Interviewer: How does a nanobody hold on to a site made of strands, a helix and loops, where exposed backbone and small hydrophobic patches lie among charged side chains? Our target is a gammaproteobacterial holo-[acyl-carrier-protein] synthase, and both chains are numbered sequentially, without an antibody numbering scheme.

Target: MAIWGLGTDIVEVARIEQSLARGNSLVKRVLTPKEQEEMTASVDEAAFLAKRFAAKEACSKAFGRGISAGLSFQHMQVVHNEYGKPEWHFTETAAQWVKEQGISGSHLSISDEKHYAVATVILETD

Starting nanobody: QVQLVESGGGLVQAGGSLRLSCAASGFTIRLFGMYWYRQAPGKEREWVAAIVSSVGITEYADSVKGRFTISRDNAKNTVYLQMNSLKPEDTAVYYCYVDLGGAYWGQGTQVTVSA

Here is the predicted structure of the unmutated complex.
């Protein structure tokens, strides 16, 4: 097992609050429809979105090619295992890259506190 | 070449059970979302169940929750759909699907549930 890519990102929750006050364009761009449902059920929508935005930014950095190379935030859905551990569900361009590059594993860790969310992503290969 | 081959369909009485298999080749299923869809005569193809992520998180359409179970065997590169308490409305061609940047579908397997 070897590390293929690594990414980290930190997001200020106040920035997300400001974006939400202006409308839902960031929500629609970043969250899949399923994640939008989850945000609606969450206790703190700004914190929820900040964590997902940080996670997907970190994932795009781990791929090393960024959103502008055909990768969309919609292609990187965050899901949770039975213990609540966040994991990736890749679709479209992200799924294509995982297959093409021989990525054999993915990892996601998200942490937050009142003012910030931070995420780290590791993509591994055999 | 990516290929999905479904099997296990057949005729069964209402209340019965069937297990469908989808054997995959040309890619390793472990990291990808694998899906079952079905299409009844004269109707649009509809999603039934999904198993996603390396840890096997499962999701189901409301119409099959509690009756159907999706699972996989990574060593055999195969996804399963266990269908219990079958109803005539479950009659359809069942398709296996994967998103690898392009859509890949199996040929389908017929499930017929008689009253």
């Amino acid at each position: 097992m070897a590390i293929w890519g690594l990414g980290t990102d930190i997001v200020e929750v106040a920035r997300i609050e400001q974006s939400l006050a202006r409308g839902n364009s960031l929500v629609k761009r970043v969250l899949t429809p399923k994640e939008q449902e989850e945000m609606t059920a969450s206790v703190d929508e700004a914190a929820f979105l900040a964590k997902r935005f940080a996670a997907k930014e970190a994932c795009s950095k781990a791929f090393g090619r960024g959103i502008s190379a055909g990768l969309s935030f919609q292609h990187m859905q965050v899901v949770h295992n039975e213990y609540g551990k966040p994991e990736w569900h890749f679709t479209e361009t992200a799924a294509q890259w995982v297959k093409e590059q021989g990525i054999s594993g993915s990892h996601l860790s998200i942490s937050d506190e009142k003012h910030y969310a931070v995420a780290t992503v590791i993509l591994e290969t055999d | 070449q990516v290929q999905l081959v479904e099997s296990g369909g057949g005729l069964v009485q209402a209340g019965g059970s069937l297990r469908l298999s989808c054997a995959a080749s040309g890619f390793t299923i472990r990291l990808f979302g694998m899906y079952w869809y079905r299409q009844a005569p004269g109707k649009e193809r509809e999603w039934v169940a999904a198993i996603v992520s390396s840890v096997g998180i499962t999701e189901y359409a409301d119409s099959v929750k509690g009756r159907f179970t999706i699972s996989r065997d990574n060593a055999k590169n195969t996804v399963y759909l266990q269908m219990n308490s079958l109803k005539p409305e479950d009659t359809a061609v069942y398709y296996c699907y994967v998103d690898l940047g392009g859509a890949y579908w199996g040929q389908g397997t017929q499930v017929t549930v008689s009253a």

Designer: Every structure and outcome here is computed, and none is measured. At the start, the binder's CDR1 lies against the target's helix at A95, V98 and K99 and its strand at S104 and G105. CDR2 covers target strand residues including V79 and H89, while CDR3 reaches the target's T91, E92 and K99.

Interviewer: True or false: in the first round, D99Y in CDR3 weakens binding.

Designer: True, binding is predicted to weaken. The binder's D99 rests against target T91 and hydrogen-bonds to the backbone of E92, despite the like charge nearby. Tyrosine removes that repulsion but yields no reliable pose, so a compact hydrogen-bonding group may matter more.

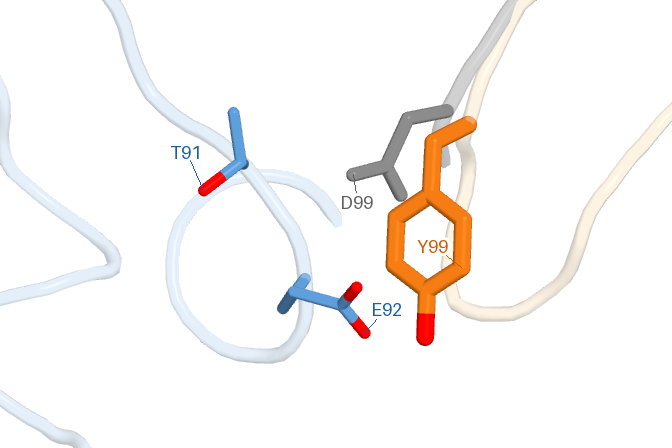
D99Y laid onto the earlier pose near target T91 and E92, with the old side chain gray, the new one orange and target residues blue. Only one of the repeated predictions is pictured each time, with dashes for its possible hydrogen bonds; the text counts only contacts that most of the models share.

Interviewer: Where does D99F with L100R stand against the best design so far?

Designer: Behind it, in the prediction, with no dependable placement. Phenylalanine cannot make the side-chain hydrogen bond of D99. The binder's L100 lies against target K99, where arginine would bring two positive charges together. Either edit could be responsible.

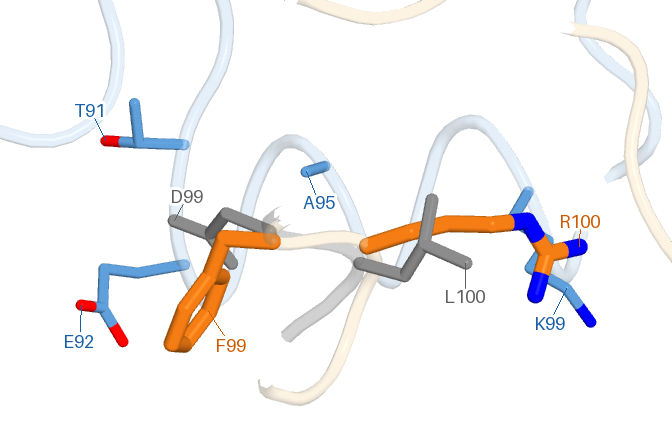
D99F and L100R laid onto the earlier pose, with target T91, E92, A95 and K99.

Interviewer: How does R30S, in CDR1, change engagement with the target?

Designer: It weakens the modelled engagement. The binder's R30 hydrogen-bonds to the backbone of target S104, and with serine the pose becomes uncertain. In this version of the loop, the shorter side chain may be unable to replace that bond.

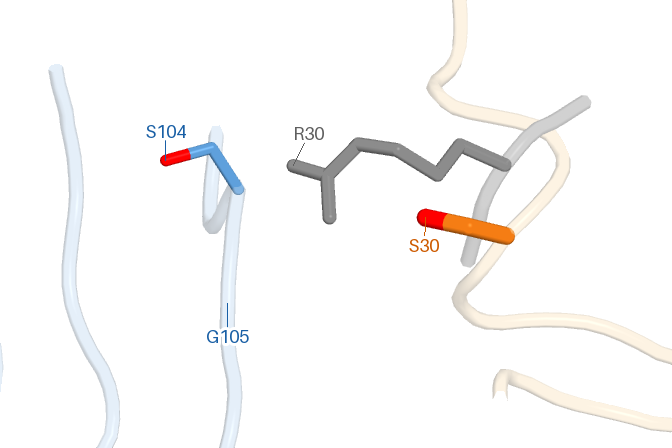
R30S beside target S104 and G105.

Interviewer: With G33I and L100I, is the complex more or less stable?

Designer: It is predicted to be less stable, and the binder finds no clear position. Its G33, in CDR1, only grazes target H89, and isoleucine adds bulk and restricts the backbone there. At binder position 100, branching nearer the backbone could spoil the fit against target K99. The effects can't be separated.

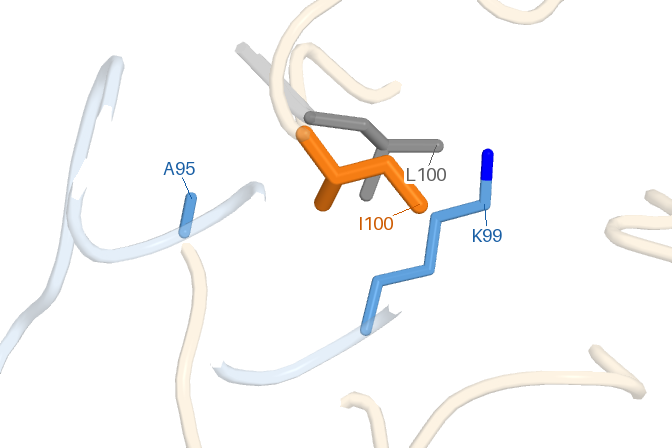
L100I beside target A95 and K99.

Interviewer: True or false: F32W with S53I makes a weaker binder.

Designer: True, according to the prediction, which offers no trustworthy pose. The binder's F32 sits on the target helix at A95, V98 and K99, where tryptophan may be too large. Its S53, in CDR2, only skims target V79, E87 and W88, and the effect of isoleucine there is unclear.

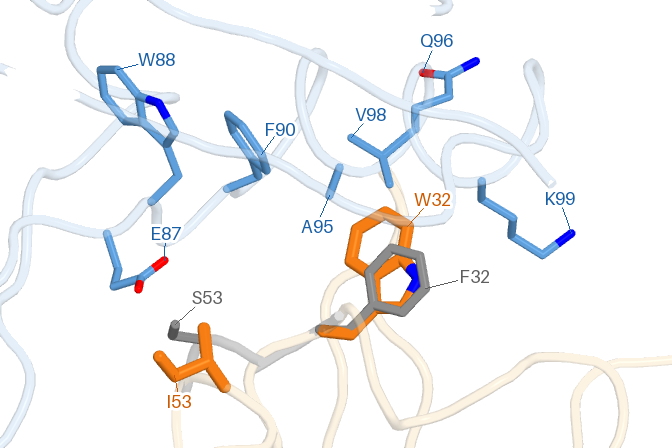
F32W and S53I laid onto the earlier pose, with target residues including W88, A95, V98 and K99.

Interviewer: Where does R30S together with F32M stand?

Designer: Ahead in predicted binding, so both edits carry forward. The binder's M32 keeps target A95 and V98 but leaves K99, while S30 only brushes S104. Binder L31 trades its contact with S104 for packing and a backbone-to-backbone hydrogen bond with target F90, and binder T28 now meets S104. The binder's Y35 loses its hydrogen bond to target H89, and its I57 leaves V79.

Since R30S alone falls behind, methionine appears to make the difference, perhaps because its flexibility lets CDR1 settle differently. F32M is never tried alone, though.

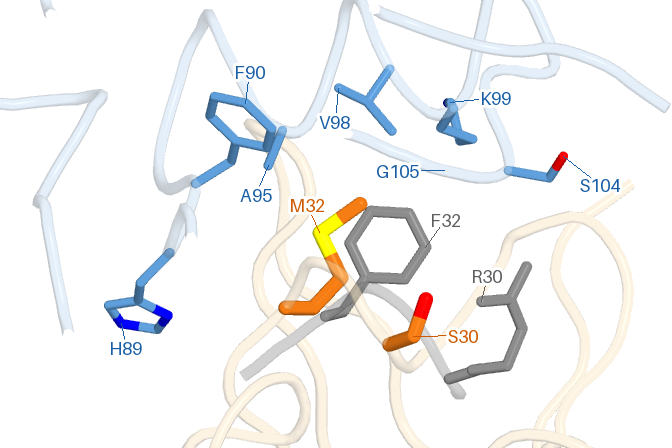
F32M and R30S, with target residues including F90, A95, V98 and S104.

Interviewer: What do T28S and D99W do to engagement?

Designer: They weaken it sharply in the model, leaving no settled pose. The binder's T28 touches target S104, and serine removes its methyl group. D99 now shows only its closeness to the negative E92 of the target. This is another aromatic at binder position 99 in a losing variant, which makes tryptophan my suspect.

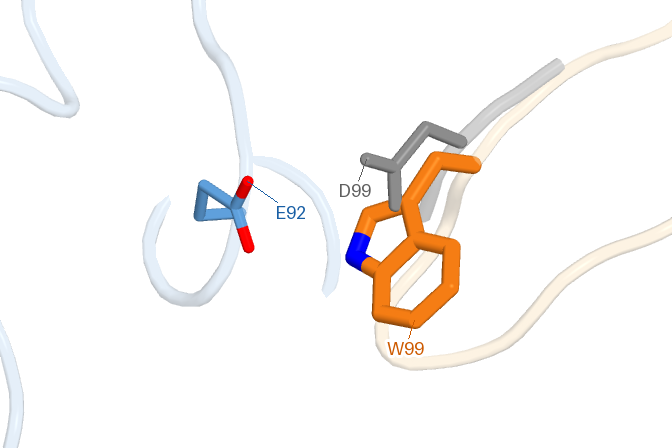
D99W laid onto the earlier pose beside target E92.

Interviewer: Do L31T and G33W make the complex more or less stable?

Designer: Far less stable, as computed, with no convincing arrangement. The binder's L31 bonds to the backbone of target F90 and nestles against F90, I103 and G105. Threonine offers less hydrophobic surface there, while tryptophan replaces tiny G33 beside target H89. Lost packing and crowding are both plausible.

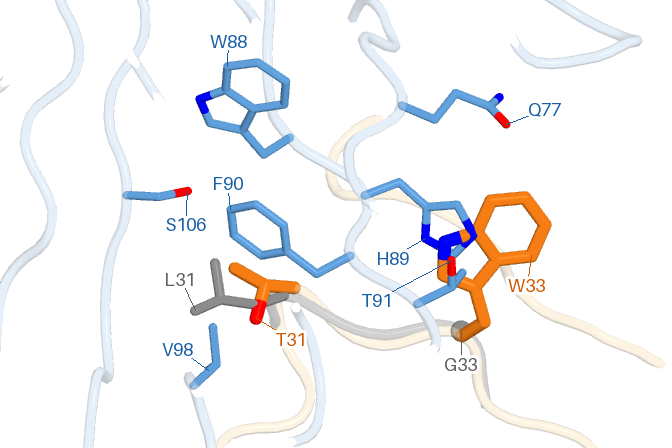
L31T and G33W laid onto the earlier pose, with target residues including H89, F90 and V98.

Interviewer: True or false: F27W, in CDR1, weakens binding.

Designer: True, and the predicted loss is large. The binder's F27 lies against target K99, whose long hydrocarbon stem suits a nonpolar ring. With tryptophan, the binder can't be placed reliably, suggesting that the bigger ring fits poorly or disturbs the loop.

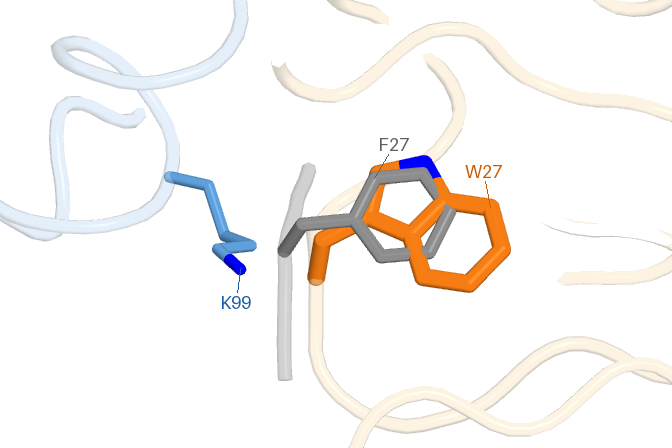
F27W beside target K99.

Interviewer: Where does T28S with V52I stand against the best design so far?

Designer: It is predicted to be ahead, and both edits stay. The binder's S28 still meets target S104, and I52, in CDR2, covers V79 and H89 as valine did, perhaps more snugly with its extra carbon. Binder S30 gains a hydrogen bond to the S104 backbone, and L31 exchanges target I103 for S106. Neither edit can take sole credit.

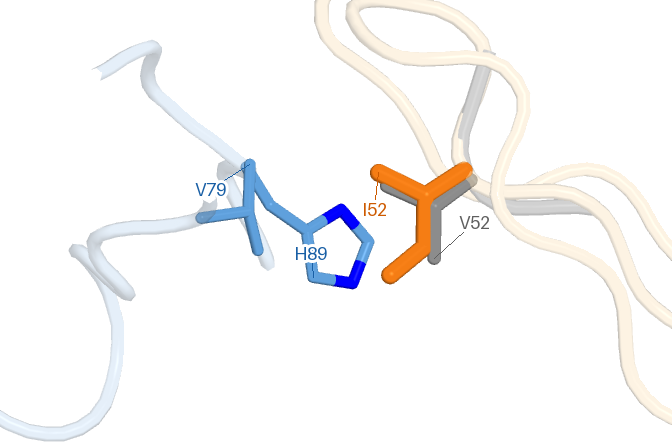
V52I beside target V79 and H89.

Interviewer: How do F27W and I52V change engagement?

Designer: The computed engagement is much weaker. The binder's W27 still touches target K99, but V52 keeps only H89 and loses V79. Binder L31 picks up target V98, while G101, in CDR3, loses a backbone-to-backbone hydrogen bond with E92. F27W is costly alone in the earlier design, so valine needn't explain the drop.

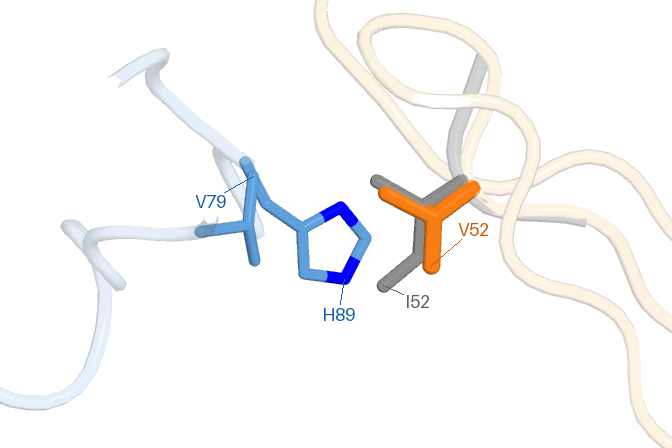
I52V beside target V79 and H89.

Interviewer: Is the complex more or less stable with S30T and G33Y?

Designer: Much less stable in the prediction, and the pose is unresolved. Threonine keeps the hydroxyl that lets binder S30 bond to the target's S104 backbone, but adds a methyl. Tyrosine puts a ring where G33 hardly reaches target H89. I suspect the ring, though it isn't tested separately.

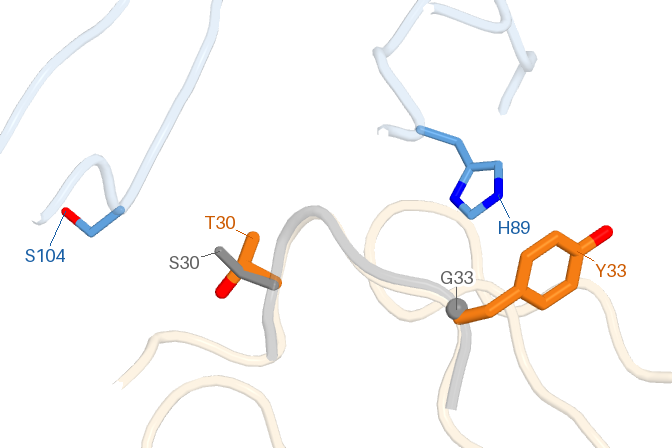
G33Y and S30T beside target H89 and S104.

Interviewer: True or false: G26R with G33N gives a weaker binder.

Designer: True, it is expected to bind far more weakly, with no firm placement. The binder's G26, in CDR1, lightly touches target K99, which could repel arginine. Asparagine near target H89 is modest in size, yet it too could cost the space or backbone freedom that G33 provides.

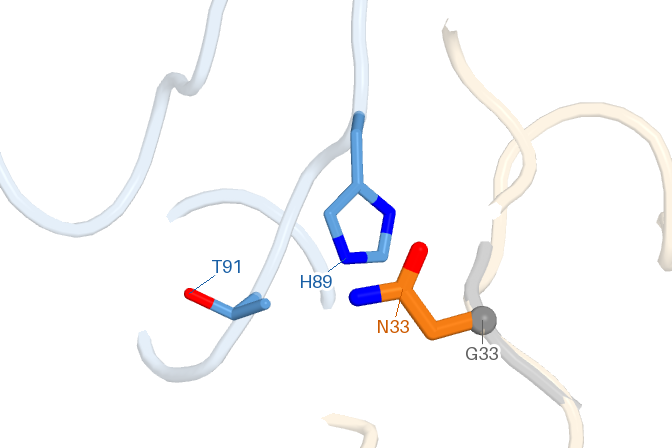
G33N laid onto the earlier pose, with target H89 and T91.

Interviewer: Where does L100P stand?

Designer: Far behind the best design so far in predicted binding, without a credible pose. The binder's L100 leans on target K99. Proline shortens that reach and constrains the backbone, which could distort CDR3 between D99 and G101, both of which bond to target E92.

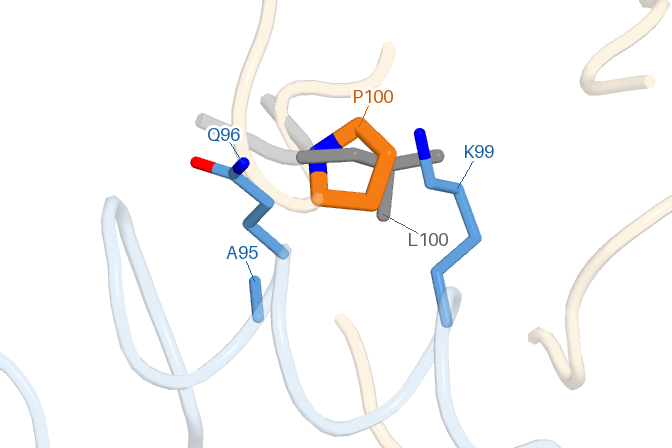
L100P laid onto the earlier pose, with target A95, Q96 and K99.

Interviewer: How do F27M and I52F affect engagement?

Designer: They greatly weaken it in the model, and no pose is well supported. Methionine removes the binder's flat ring from target K99, while phenylalanine puts a ring where I52 fits against target V79 and H89. Both edits stay hydrophobic, so shape probably matters at one or both positions.

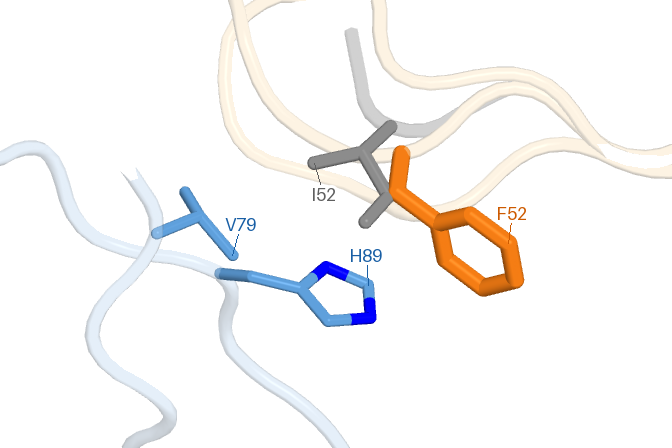
I52F laid onto the earlier pose, with target V79 and H89.

Interviewer: Does D99Q make the complex more or less stable?

Designer: Far less stable, as predicted, with the binder's position in doubt. Its D99 hydrogen-bonds to the backbone of target E92 here. Glutamine removes the like charge and can still form hydrogen bonds, but it is longer. Taken with the aromatic variants, this suggests that aspartate's short reach and geometry outweigh the repulsion.

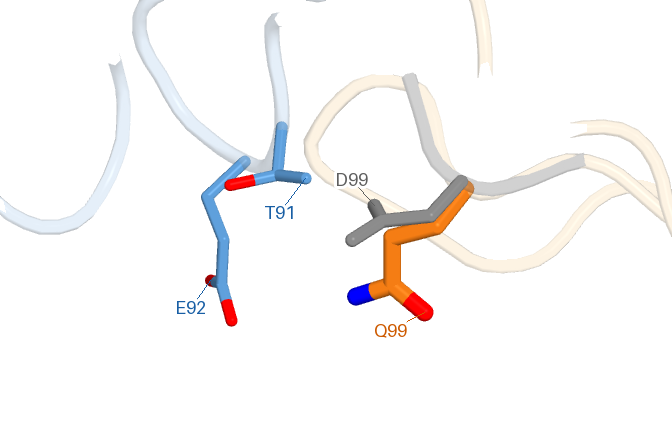
D99Q laid onto the earlier pose, with target T91 and E92.

Interviewer: True or false: S53V makes a weaker binder.

Designer: False, it is predicted to bind far more strongly, and the edit is kept. Neither serine nor valine at this CDR2 position touches the target consistently, so contacts don't explain the gain. Valine might steady the loop. The similar S53I appears in a losing variant, but alongside F32W and in a different background.

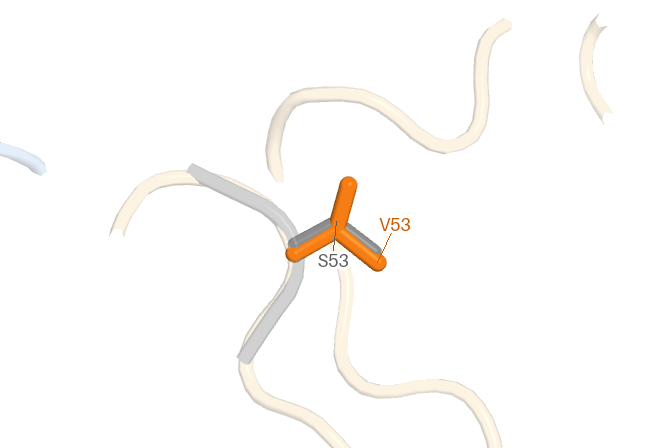
S53V, with no target residue close enough to be drawn.

Interviewer: Where does S28T with L31G stand?

Designer: Far behind in predicted binding, with no reliable pose. S28T restores the binder's original threonine beside target S104. L31G removes the side chain that lies against target F90, G105 and S106, and may loosen the backbone that bonds to F90. That seems the likelier cause, although the edits come together.

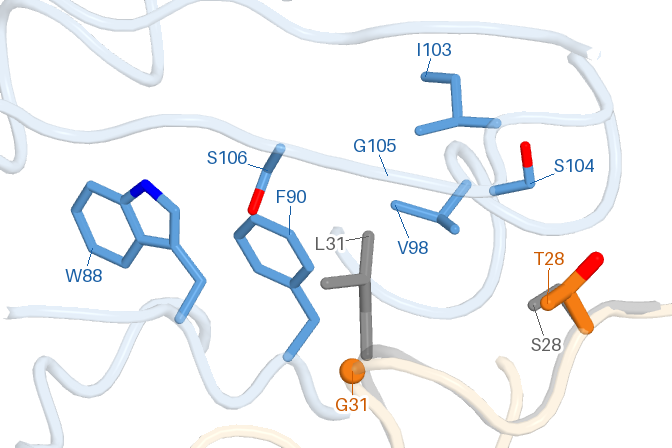
L31G and S28T laid onto the earlier pose, with target residues including F90, S104, G105 and S106.

Interviewer: Which design is best overall?

Designer: The one carrying T28S, R30S, F32M, V52I and S53V. Its modelled interface is confident and its predicted binding far better than the starting design's, though whether it really binds is unknown.

Final nanobody: QVQLVESGGGLVQAGGSLRLSCAASGFSISLMGMYWYRQAPGKEREWVAAIIVSVGITEYADSVKGRFTISRDNAKNTVYLQMNSLKPEDTAVYYCYVDLGGAYWGQGTQVTVSA

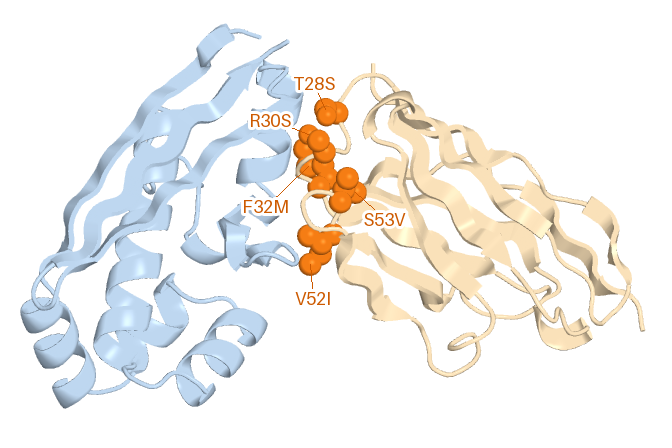
The whole final complex, with the target pale blue, the binder pale orange and side chains that differ from the start as orange spheres.

Interviewer: What does this target want from a binder?

Designer: The predictions favor hydrogen bonds to its backbone, flanked by well-fitted hydrophobic side chains. In the final model, the binder's S30 bonds to the backbone of target S104, L31 to F90, S54 to W88, and both D99 and G101 to E92.

For packing, they favor leucine at binder position 31 against target F90, G105 and S106, and flexible methionine at 32 against A95 and V98, with serines at 28 and 30 beside S104. In CDR2, the binder's branched I52 covers target V79 and H89, V55 spans V79 to N81 and E87, and valine is favored at 53 without steady contact. Target K99 is surrounded by the binder's nonpolar V2, F27 and L100, with a hydrogen bond from Y104.

The clearest things to avoid in the binder are tryptophan at 27, proline at 100, and tyrosine or glutamine in place of D99, despite its like-charged neighbor. The predictions also lean against replacing G33, shrinking L31, putting a ring at 52 or placing arginine near target K99, though that evidence comes only from paired edits.